Designing a minibinder against an RNA nucleotidyltransferase

The target is an RNA nucleotidyltransferase from Dialister micraerophilus, or possibly one domain of it, and the binder is a 70-residue miniprotein.

Target sequence: MPGIRAVDGNKITDYNHDVKGSEMVEALFTRWKMADFSIKRISWLVRNHMKFHFFANNSNANRIRWVRRLAKSGQFENQKDLNEAFLQLLDVCKADIIGCGKDIKNTEGHVLFYNEIKNIIFKIPVSKKELKINKDIIKALEPFVGEGIKNLFERVQNGTLNNSNLALYKAALRYRRRQRNENT

Starting binder: MMSDEEADRVVDAAARILQAFLKARGIEDPDVVTDENLVKILKEATKEYGPPPSKLRRMAERVMEKLRAN

Predicted complex (target, then binder):
């Protein structure tokens, strides 16, 4: 059941018949930035808003797996960009609920779900720049720095290596030692 | 094959999202959303189903009808 299925509350007629609901929906979108327009982002929102409703309503859904897949997808520049995409999804889903004439209190579960997603997003690097790399880690990887950073990055994204200076340093030393043995 | 119900849901979602984008930018003319860009949006959004170009164009027409009606 992919994210193609539309939310029940996205019918235009419901949206137009509730003046107070219409004003509340419009207020939700005031924070969307002028630079947010993009074919890729709009397509992603259309495709994924049903999935957001599904995860928000299903406490057993594997949320970490979803975020990890998106972080690794190449669709987002960094953690901030992925977080902004999820905030836009939240806005769309709130608009769906309000557009059906429901009280804004009915969005409380979606907000709580988003807060969980936000915490997961900032634990999974989207860009190599989000690794907690310092000069000692770079030294520990020499002369295999590029390949070493890629290896550490993939392991952190996969959840098998902590994104901390100490964990990355130890892993860098093990990686270099392994590469020296294989290349000698 | 994409069902009529699935197509209806995608059309409704696309119209709602694009309307929100236009309102956020203070754009009153929905025709700034070109047919070409709208077809690209719908194609990417429905790539799992792979609808033919003719169905994508009909869906785009329906989205534009909804945008113009508002």
């Amino acid at each position: 059941m992919p994210g193609i299925r539309a939310v029940d509350g996205n019918k235009i007629t419901d949206y137009n018949h509730d003046v107070k609901g219409s004003e509340m929906v419009e207020a939700l979108f005031t924070r969307w930035k002028m630079a947010d327009f993009s074919i890729k982002r709009i397509s992603w929102l259309v495709r994924n808003h049903m999935k957001f409703h599904f995860f928000a309503n299903n406490s057993n859904a594997n949320r970490i797996r979803w975020v990890r897949r998106l972080a690794k997808s190449g669709q987002f520049e960094n953690q901030k960009d992925l977080n902004e995409a999820f905030l836009q999804l939240l806005d769309v889903c709130k608009a769906d609920i309000i557009g059906c004439g429901k009280d804004i209190k009915n969005t409380e579960g979606h907000v709580l779900f988003y807060n969980e997603i936000k915490n997961i997003i900032f634990k999974i690097p989207v860009s190599k720049k989000e690794l907690k790399i310092n000069k000692d880690i770079i030294k520990a990887l020499e002369p295999f720095v590029g390949e070493g950073i890629k290896n550490l990055f993939e392991r952190v994204q996969n959840g098998t290596l902590n994104n901390s200076n100490l964990a990355l340093y130890k892993a860098a030393l093990r990686y270099r030692r392994r590469q020296r043995n294989e290349n000698t | 094959m994409m069902s009529d119900e699935e197509a209806d849901r995608v059309v409704d979602a696309a119209a709602r999202i694009l309307q929100a984008f236009l309102k956020a930018r203070g754009i009153e003319d929905p025709d700034v959303v070109t047919d070409e860009n709208l077809v690209k949006i719908l194609k990417e959004a429905t790539k799992e189903y792979g609808p033919p170009p003719s169905k994508l164009r009909r869906m785009a027409e329906r989205v534009m009808e909804k945008l113009r009606a508002n």

The site is mostly helical. The target presents nonpolar side chains, including F29, W32, I39, I42, L45, V46, V92 and A95, alongside polar S43 and charged K33, R47 and D96. A target loop contributes A35, D36 and F37. The binder meets this surface with its first and second helices.

All structures and binding effects here are predictions rather than measurements, and they may be mistaken. Each trial makes its replacements in the best design so far and is compared with that design.

Trial 1. A20L is predicted to stabilize the complex greatly. The alanine, on the binder's first helix, has no lasting contact with the target, whereas leucine reaches target W32, V92 and A95. The binder also shifts, bringing its A14 against target V46. The longer side chain probably covers nonpolar surface that a methyl group cannot reach. A20L is carried forward.

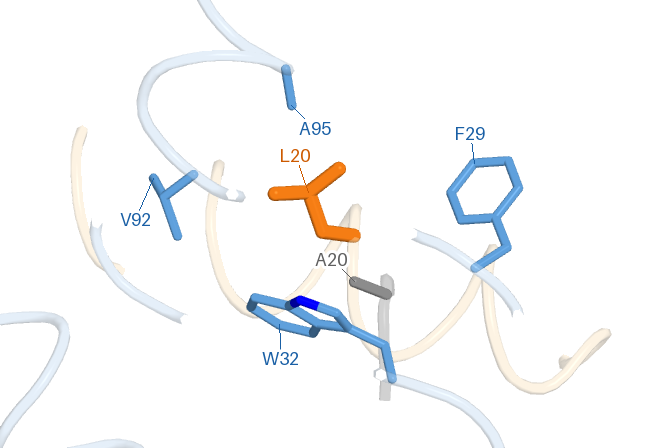
A20L beside target F29, W32, V92 and A95, with the old side chain gray, the new one orange and target residues blue. These views use one predicted model apiece and draw its polar contacts as dashes; some don't hold up in repeat predictions, and the text doesn't count them.

Trial 2. I17W/L20W scores far below the best design so far. On the first helix, I17 lies against target W32, L45, V46 and V92, and L20 against W32, V92 and A95. With both tryptophans, the binder cannot be placed reliably. Crowding is a plausible cause, though neither replacement can be blamed individually. Both are dropped.

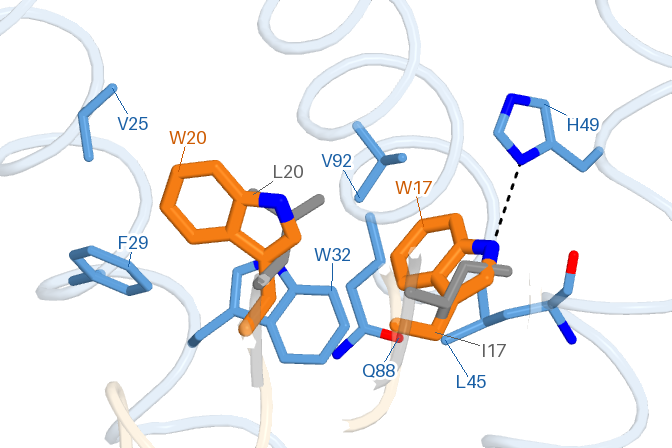
I17W/L20W with target residues including F29, W32, L45 and V92.

Trial 3. L20M/A45Y is expected to be a much weaker binder. Methionine keeps leucine's partners and adds target F29. On the second helix, tyrosine touches target V46 and R47 where alanine touches S43 and V46, and binder I41 trades target I39 for S43. The large ring may disturb how this helix sits, but the flexible methionine could also contribute. Neither is kept.

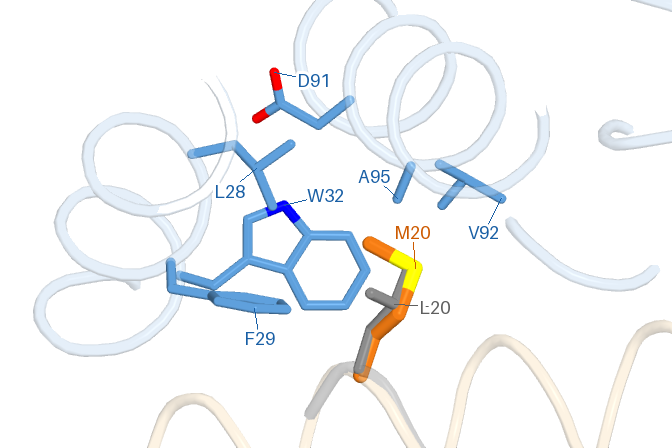
L20M among target L28, F29, W32, D91, V92 and A95.

Trial 4. R25W is predicted to destabilize the complex. The arginine, on the first helix, hydrogen-bonds to the backbone of target W32, K33 and A35 and leans on K33. Tryptophan retains only the packing against K33, and the binder shifts. Losing the hydrogen bonds is the likely cost, and R25 stays.

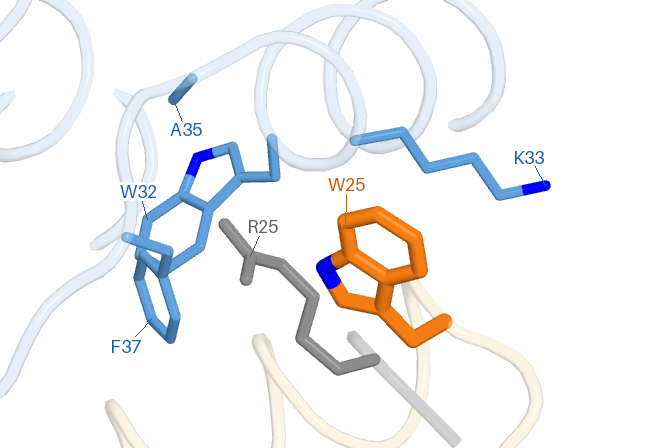
R25W near target W32, K33, A35 and F37.

Trial 5. A14F is predicted to be very damaging. Alanine at this first-helix position touches target V46. Phenylalanine also reaches target I42, but binder L18 loses its own contact with I42. The ring seems to displace a neighbor, so a new contact need not be a net gain. The binder keeps A14.

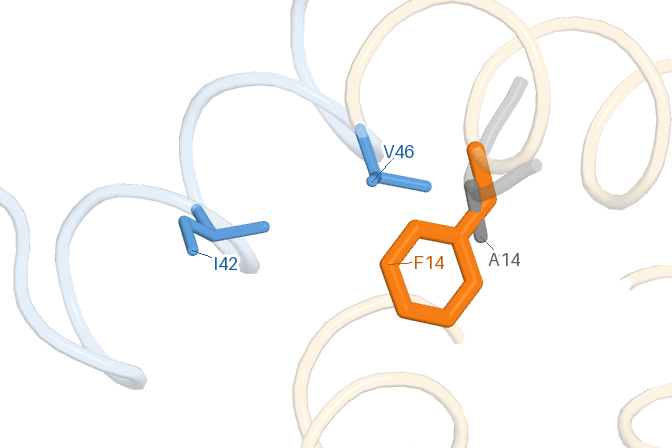
A14F with target I42 and V46.

Trial 6. R25K scores about level with the best design so far. Lysine gives up the packing against target K33 but preserves the hydrogen bonds to the backbone of W32, K33 and A35. Together with R25W, this suggests that a flexible, positively charged donor matters more here than packing. Arginine remains.

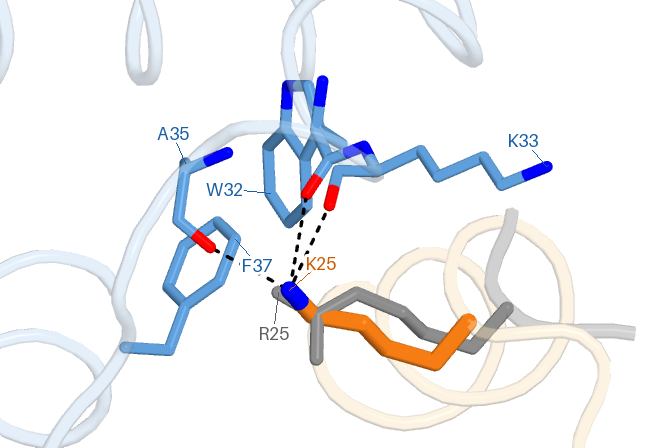
R25K near target W32, K33, A35 and F37.

Trial 7. E44M is predicted to be tolerated, with no clear gain. The second-helix glutamate rests on target S43, and methionine adds target K40. Elsewhere, binder L20 exchanges target A95 for L28 and F29, binder A45 leaves S43, and binder K47 moves away from the like charge of target R47. These changes may cancel or simply matter little, and E44 is retained.

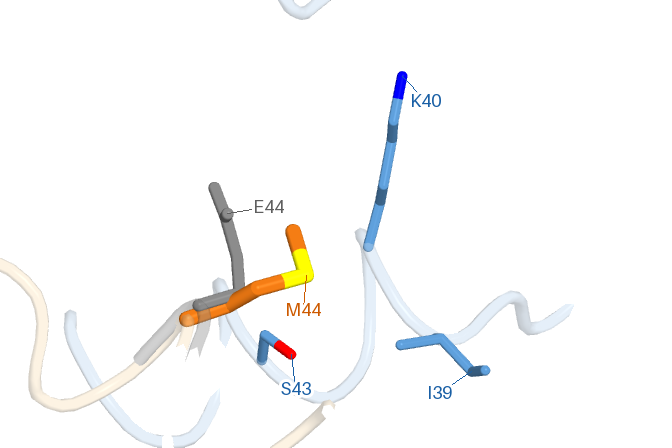
E44M beside target I39, K40 and S43.

Trial 8. R16L/K40Q is expected to be a stronger binder. On the first helix, leucine forfeits arginine's salt bridge to target D96, yet still touches D96 and reaches V92. On the second, glutamine contacts target I39 just as lysine does. Nonpolar packing may outweigh a salt bridge that must compete with water, but the trial does not separate the replacements. Both are carried forward.

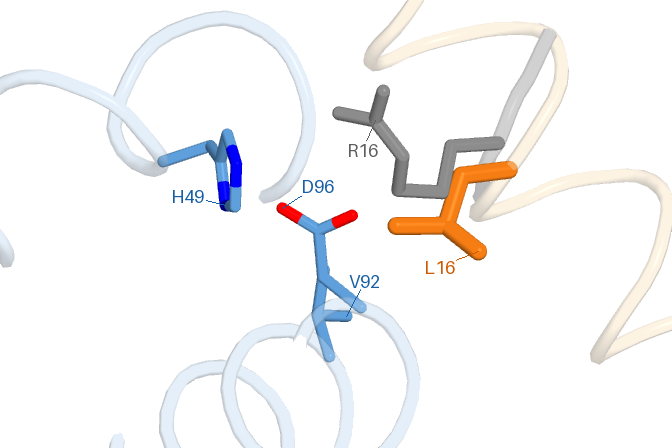
R16L with target H49, V92 and D96.

Trial 9. A14K is predicted to destabilize the complex severely. Alanine sits against target V46, while the lysine variant has no dependable bound structure. Since phenylalanine also fares badly here, space is probably tight, and burying a charge could add to the penalty. The replacement is discarded.

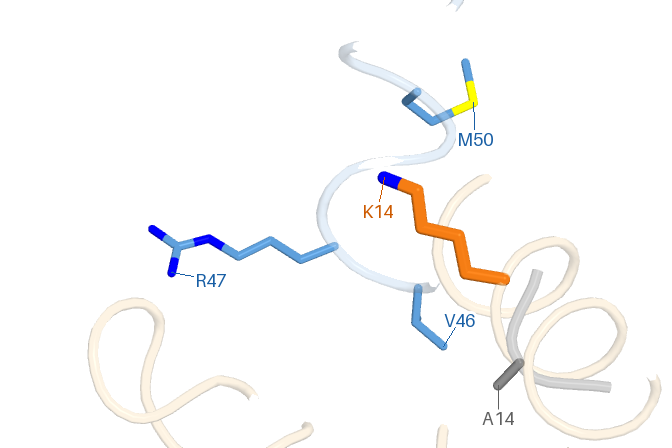
A14K superimposed on the earlier design's complex, with target V46, R47 and M50.

Trial 10. F21V is predicted to be advantageous. Valine at this first-helix position touches target W32 and F37, as phenylalanine does. Binder I17 loses its contact with W32, and binder R25 loses its hydrogen bond to that residue's backbone. The contacts do not explain the gain, although a compact side chain may fit more easily beside the target's rings. F21V is carried forward.

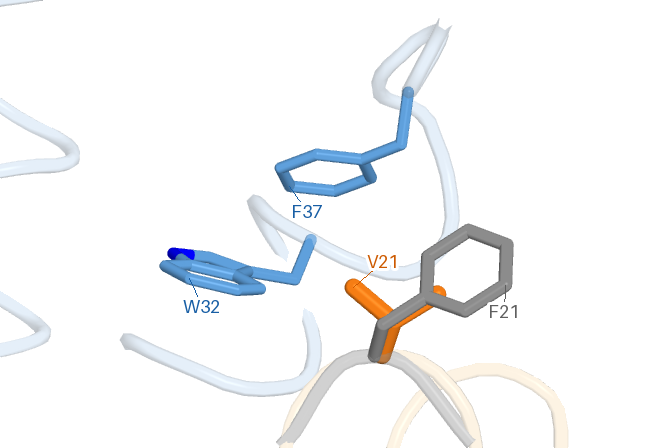
F21V beside target W32 and F37.

Trial 11. With N37V, the predicted stability of the complex is essentially unchanged. Both side chains touch target I39 from the second helix, and binder R25 picks up a contact with target F37. A nonpolar partner for I39 apparently offers little extra at this position, so N37 stays.

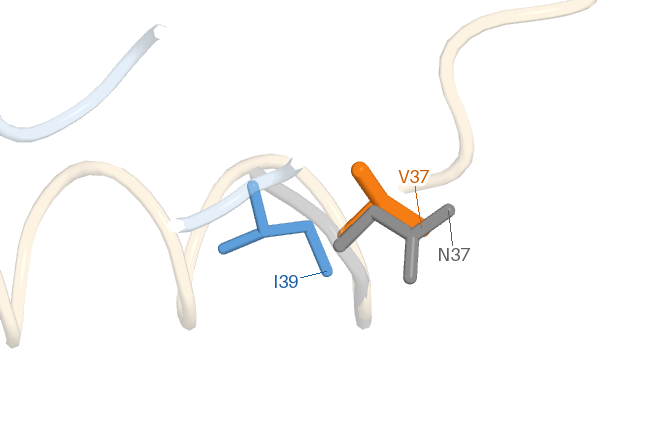
N37V next to target I39.

Trial 12. N37S/E44P scores about the same as the best design so far. These second-helix positions loosen their contacts: serine only grazes target I39, and proline brushes S43 and R47. Binder I41 shifts its packing from target I39 to S43, binder A45 gains a backbone hydrogen bond to S43, and binder K47 parts from target R47. Proline often disrupts helices, so its acceptance suggests an undemanding position. Neither replacement is adopted.

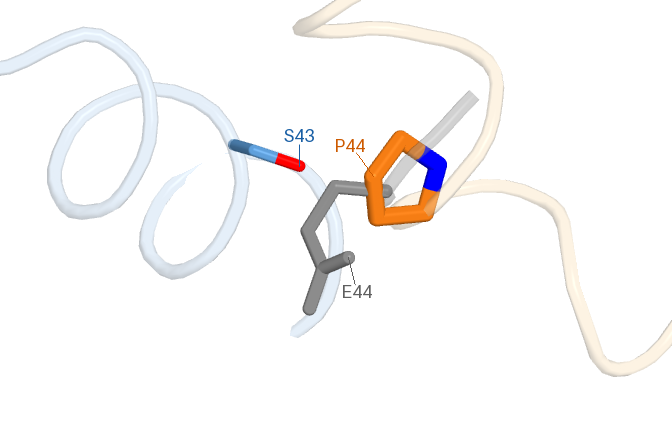
E44P next to target S43.

Trial 13. V21A is expected to give a far weaker binder. Alanine still touches target F37 but no longer reaches W32. The binder shifts, and its A14 loses target V46. Although valine improves on phenylalanine, a lone methyl group appears too small to span the aromatic pair. V21 is kept.

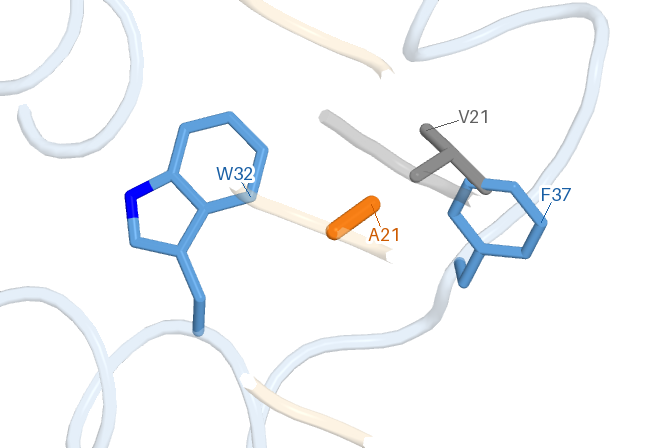
V21A beside target W32 and F37.

Trial 14. I17W/Q40L is predicted to be highly damaging. Binder I17 nestles among target L45, V46 and V92, and binder Q40 touches target I39, but the variant yields no trustworthy arrangement. I17W is shared with trial 2, which makes its bulk the main suspect, though it is not tested alone. Both replacements are set aside.

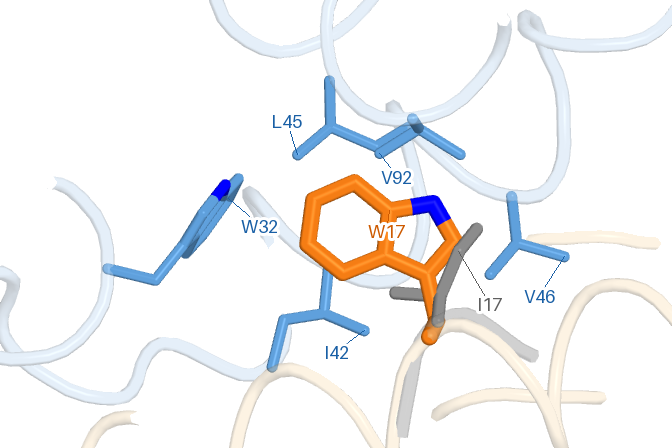
I17W among target W32, I42, L45, V46 and V92.

Trial 15. I17F/K23L scores far below the best design so far. Besides the isoleucine, this removes a first-helix lysine that lies against target F29. The variant's placement is too uncertain to assign new contacts. An aromatic ring again seems too large for position 17, though losing K23 may also hurt. The binder keeps both residues.

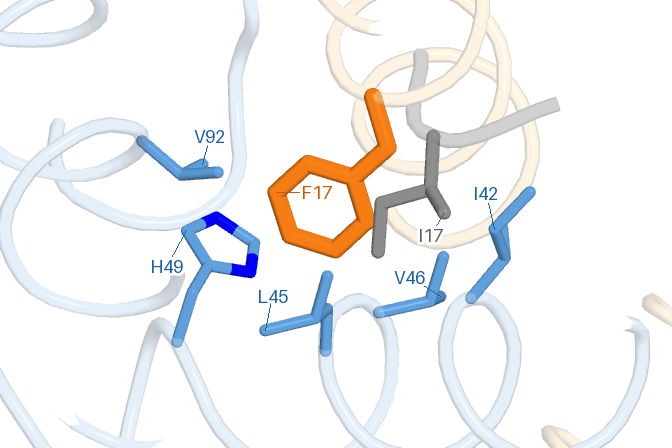
I17F among target I42, L45, V46, H49 and V92.

Trial 16. L16H/I41R is predicted to destabilize the complex greatly. Binder L16 touches target D96, while I41, on the second helix, lies against target I39 and I42 and makes a backbone hydrogen bond to S43. No convincing complex emerges for the variant. A long, charged arginine probably suits that nonpolar patch poorly, but histidine's share is unknown. Neither is retained.

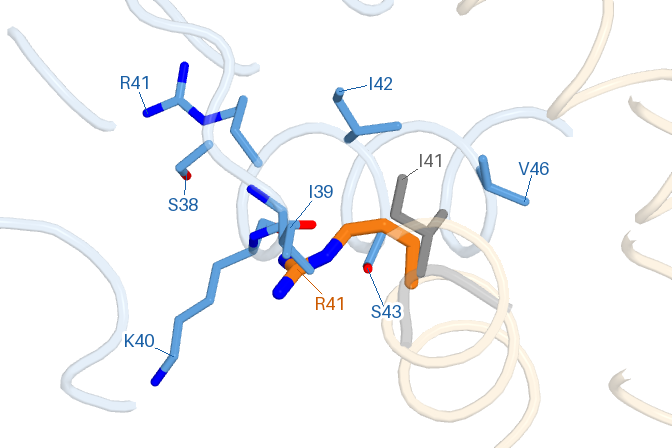
I41R superimposed on the earlier design's complex, with target residues including I39, I42, S43 and V46.

Trial 17. Q40E is predicted to be tolerated, leaving binding about the same. Glutamate touches target I39 as glutamine does, while binder K47 stops packing against target R47. The contact with I39 probably uses the carbon stem common to both side chains. Q40 remains.

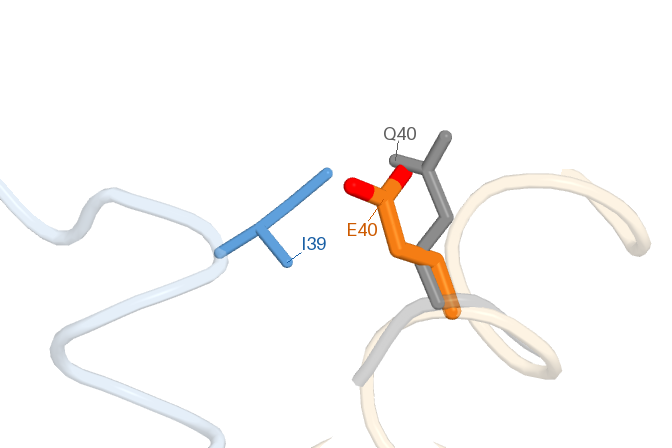
Q40E next to target I39.

Trial 18. N37I scores on a par with the best design so far. Isoleucine, like asparagine, rests against target I39. With valine giving a similar result, extra nonpolar surface here seems to bring no benefit, and the replacement is not kept.

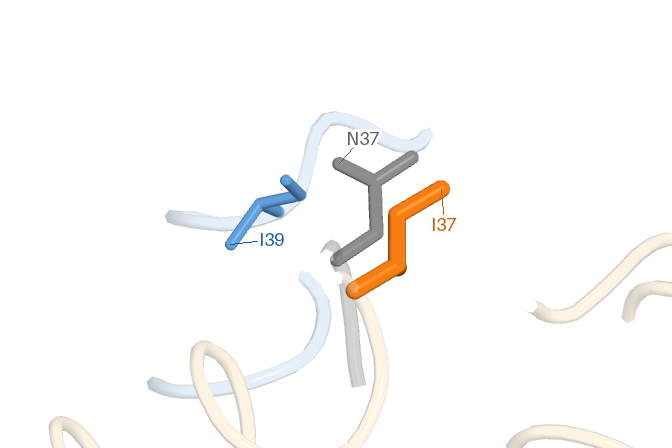
N37I next to target I39.

The best design overall is that of trial 10, which carries R16L/A20L/F21V/K40Q. It scores far above the starting binder, and its interface is predicted with confidence.

Final binder: MMSDEEADRVVDAAALILQLVLKARGIEDPDVVTDENLVQILKEATKEYGPPPSKLRRMAERVMEKLRAN

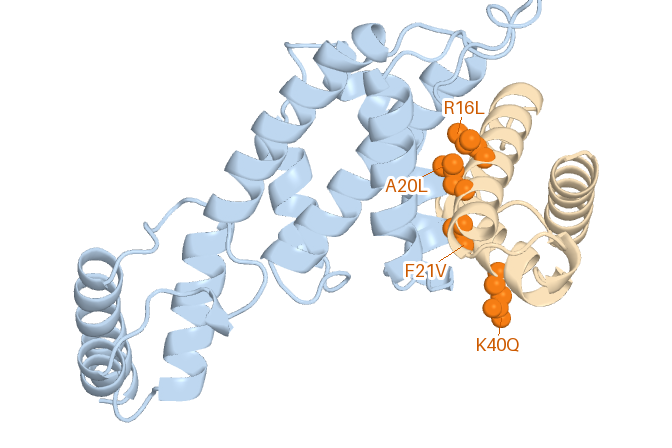
The whole final complex, with the target pale blue, the binder pale orange and side chains that differ from the start as orange spheres.

The predictions favor a binder whose first helix lays medium-sized aliphatic side chains on the target's nonpolar surface. Binder I17 meets target L45, V46 and V92; binder L20, the source of the largest gain, covers target F29, W32, V92 and A95; and binder V21 spans target W32 and F37. Around this core, they favor a small alanine at position 14 against target V46, and arginine or lysine at 25 to hydrogen-bond to the target backbone near A35. Leucine at 16 with glutamine at 40 is preferred to the starting charged pair, so the salt bridge to target D96 appears dispensable.

On the second helix, the predictions support keeping nonpolar I41 against target I39 and I42 and a small residue at 45, although both inferences rest on paired replacements. Binder positions 37, 40 and 44 look permissive. The choices to avoid are large side chains at 14, alanine at 21, tryptophan at 25 and, judging from paired replacements, aromatic rings at 17. Throughout, the predictions favor a side chain sized to its space over one that simply adds nonpolar bulk.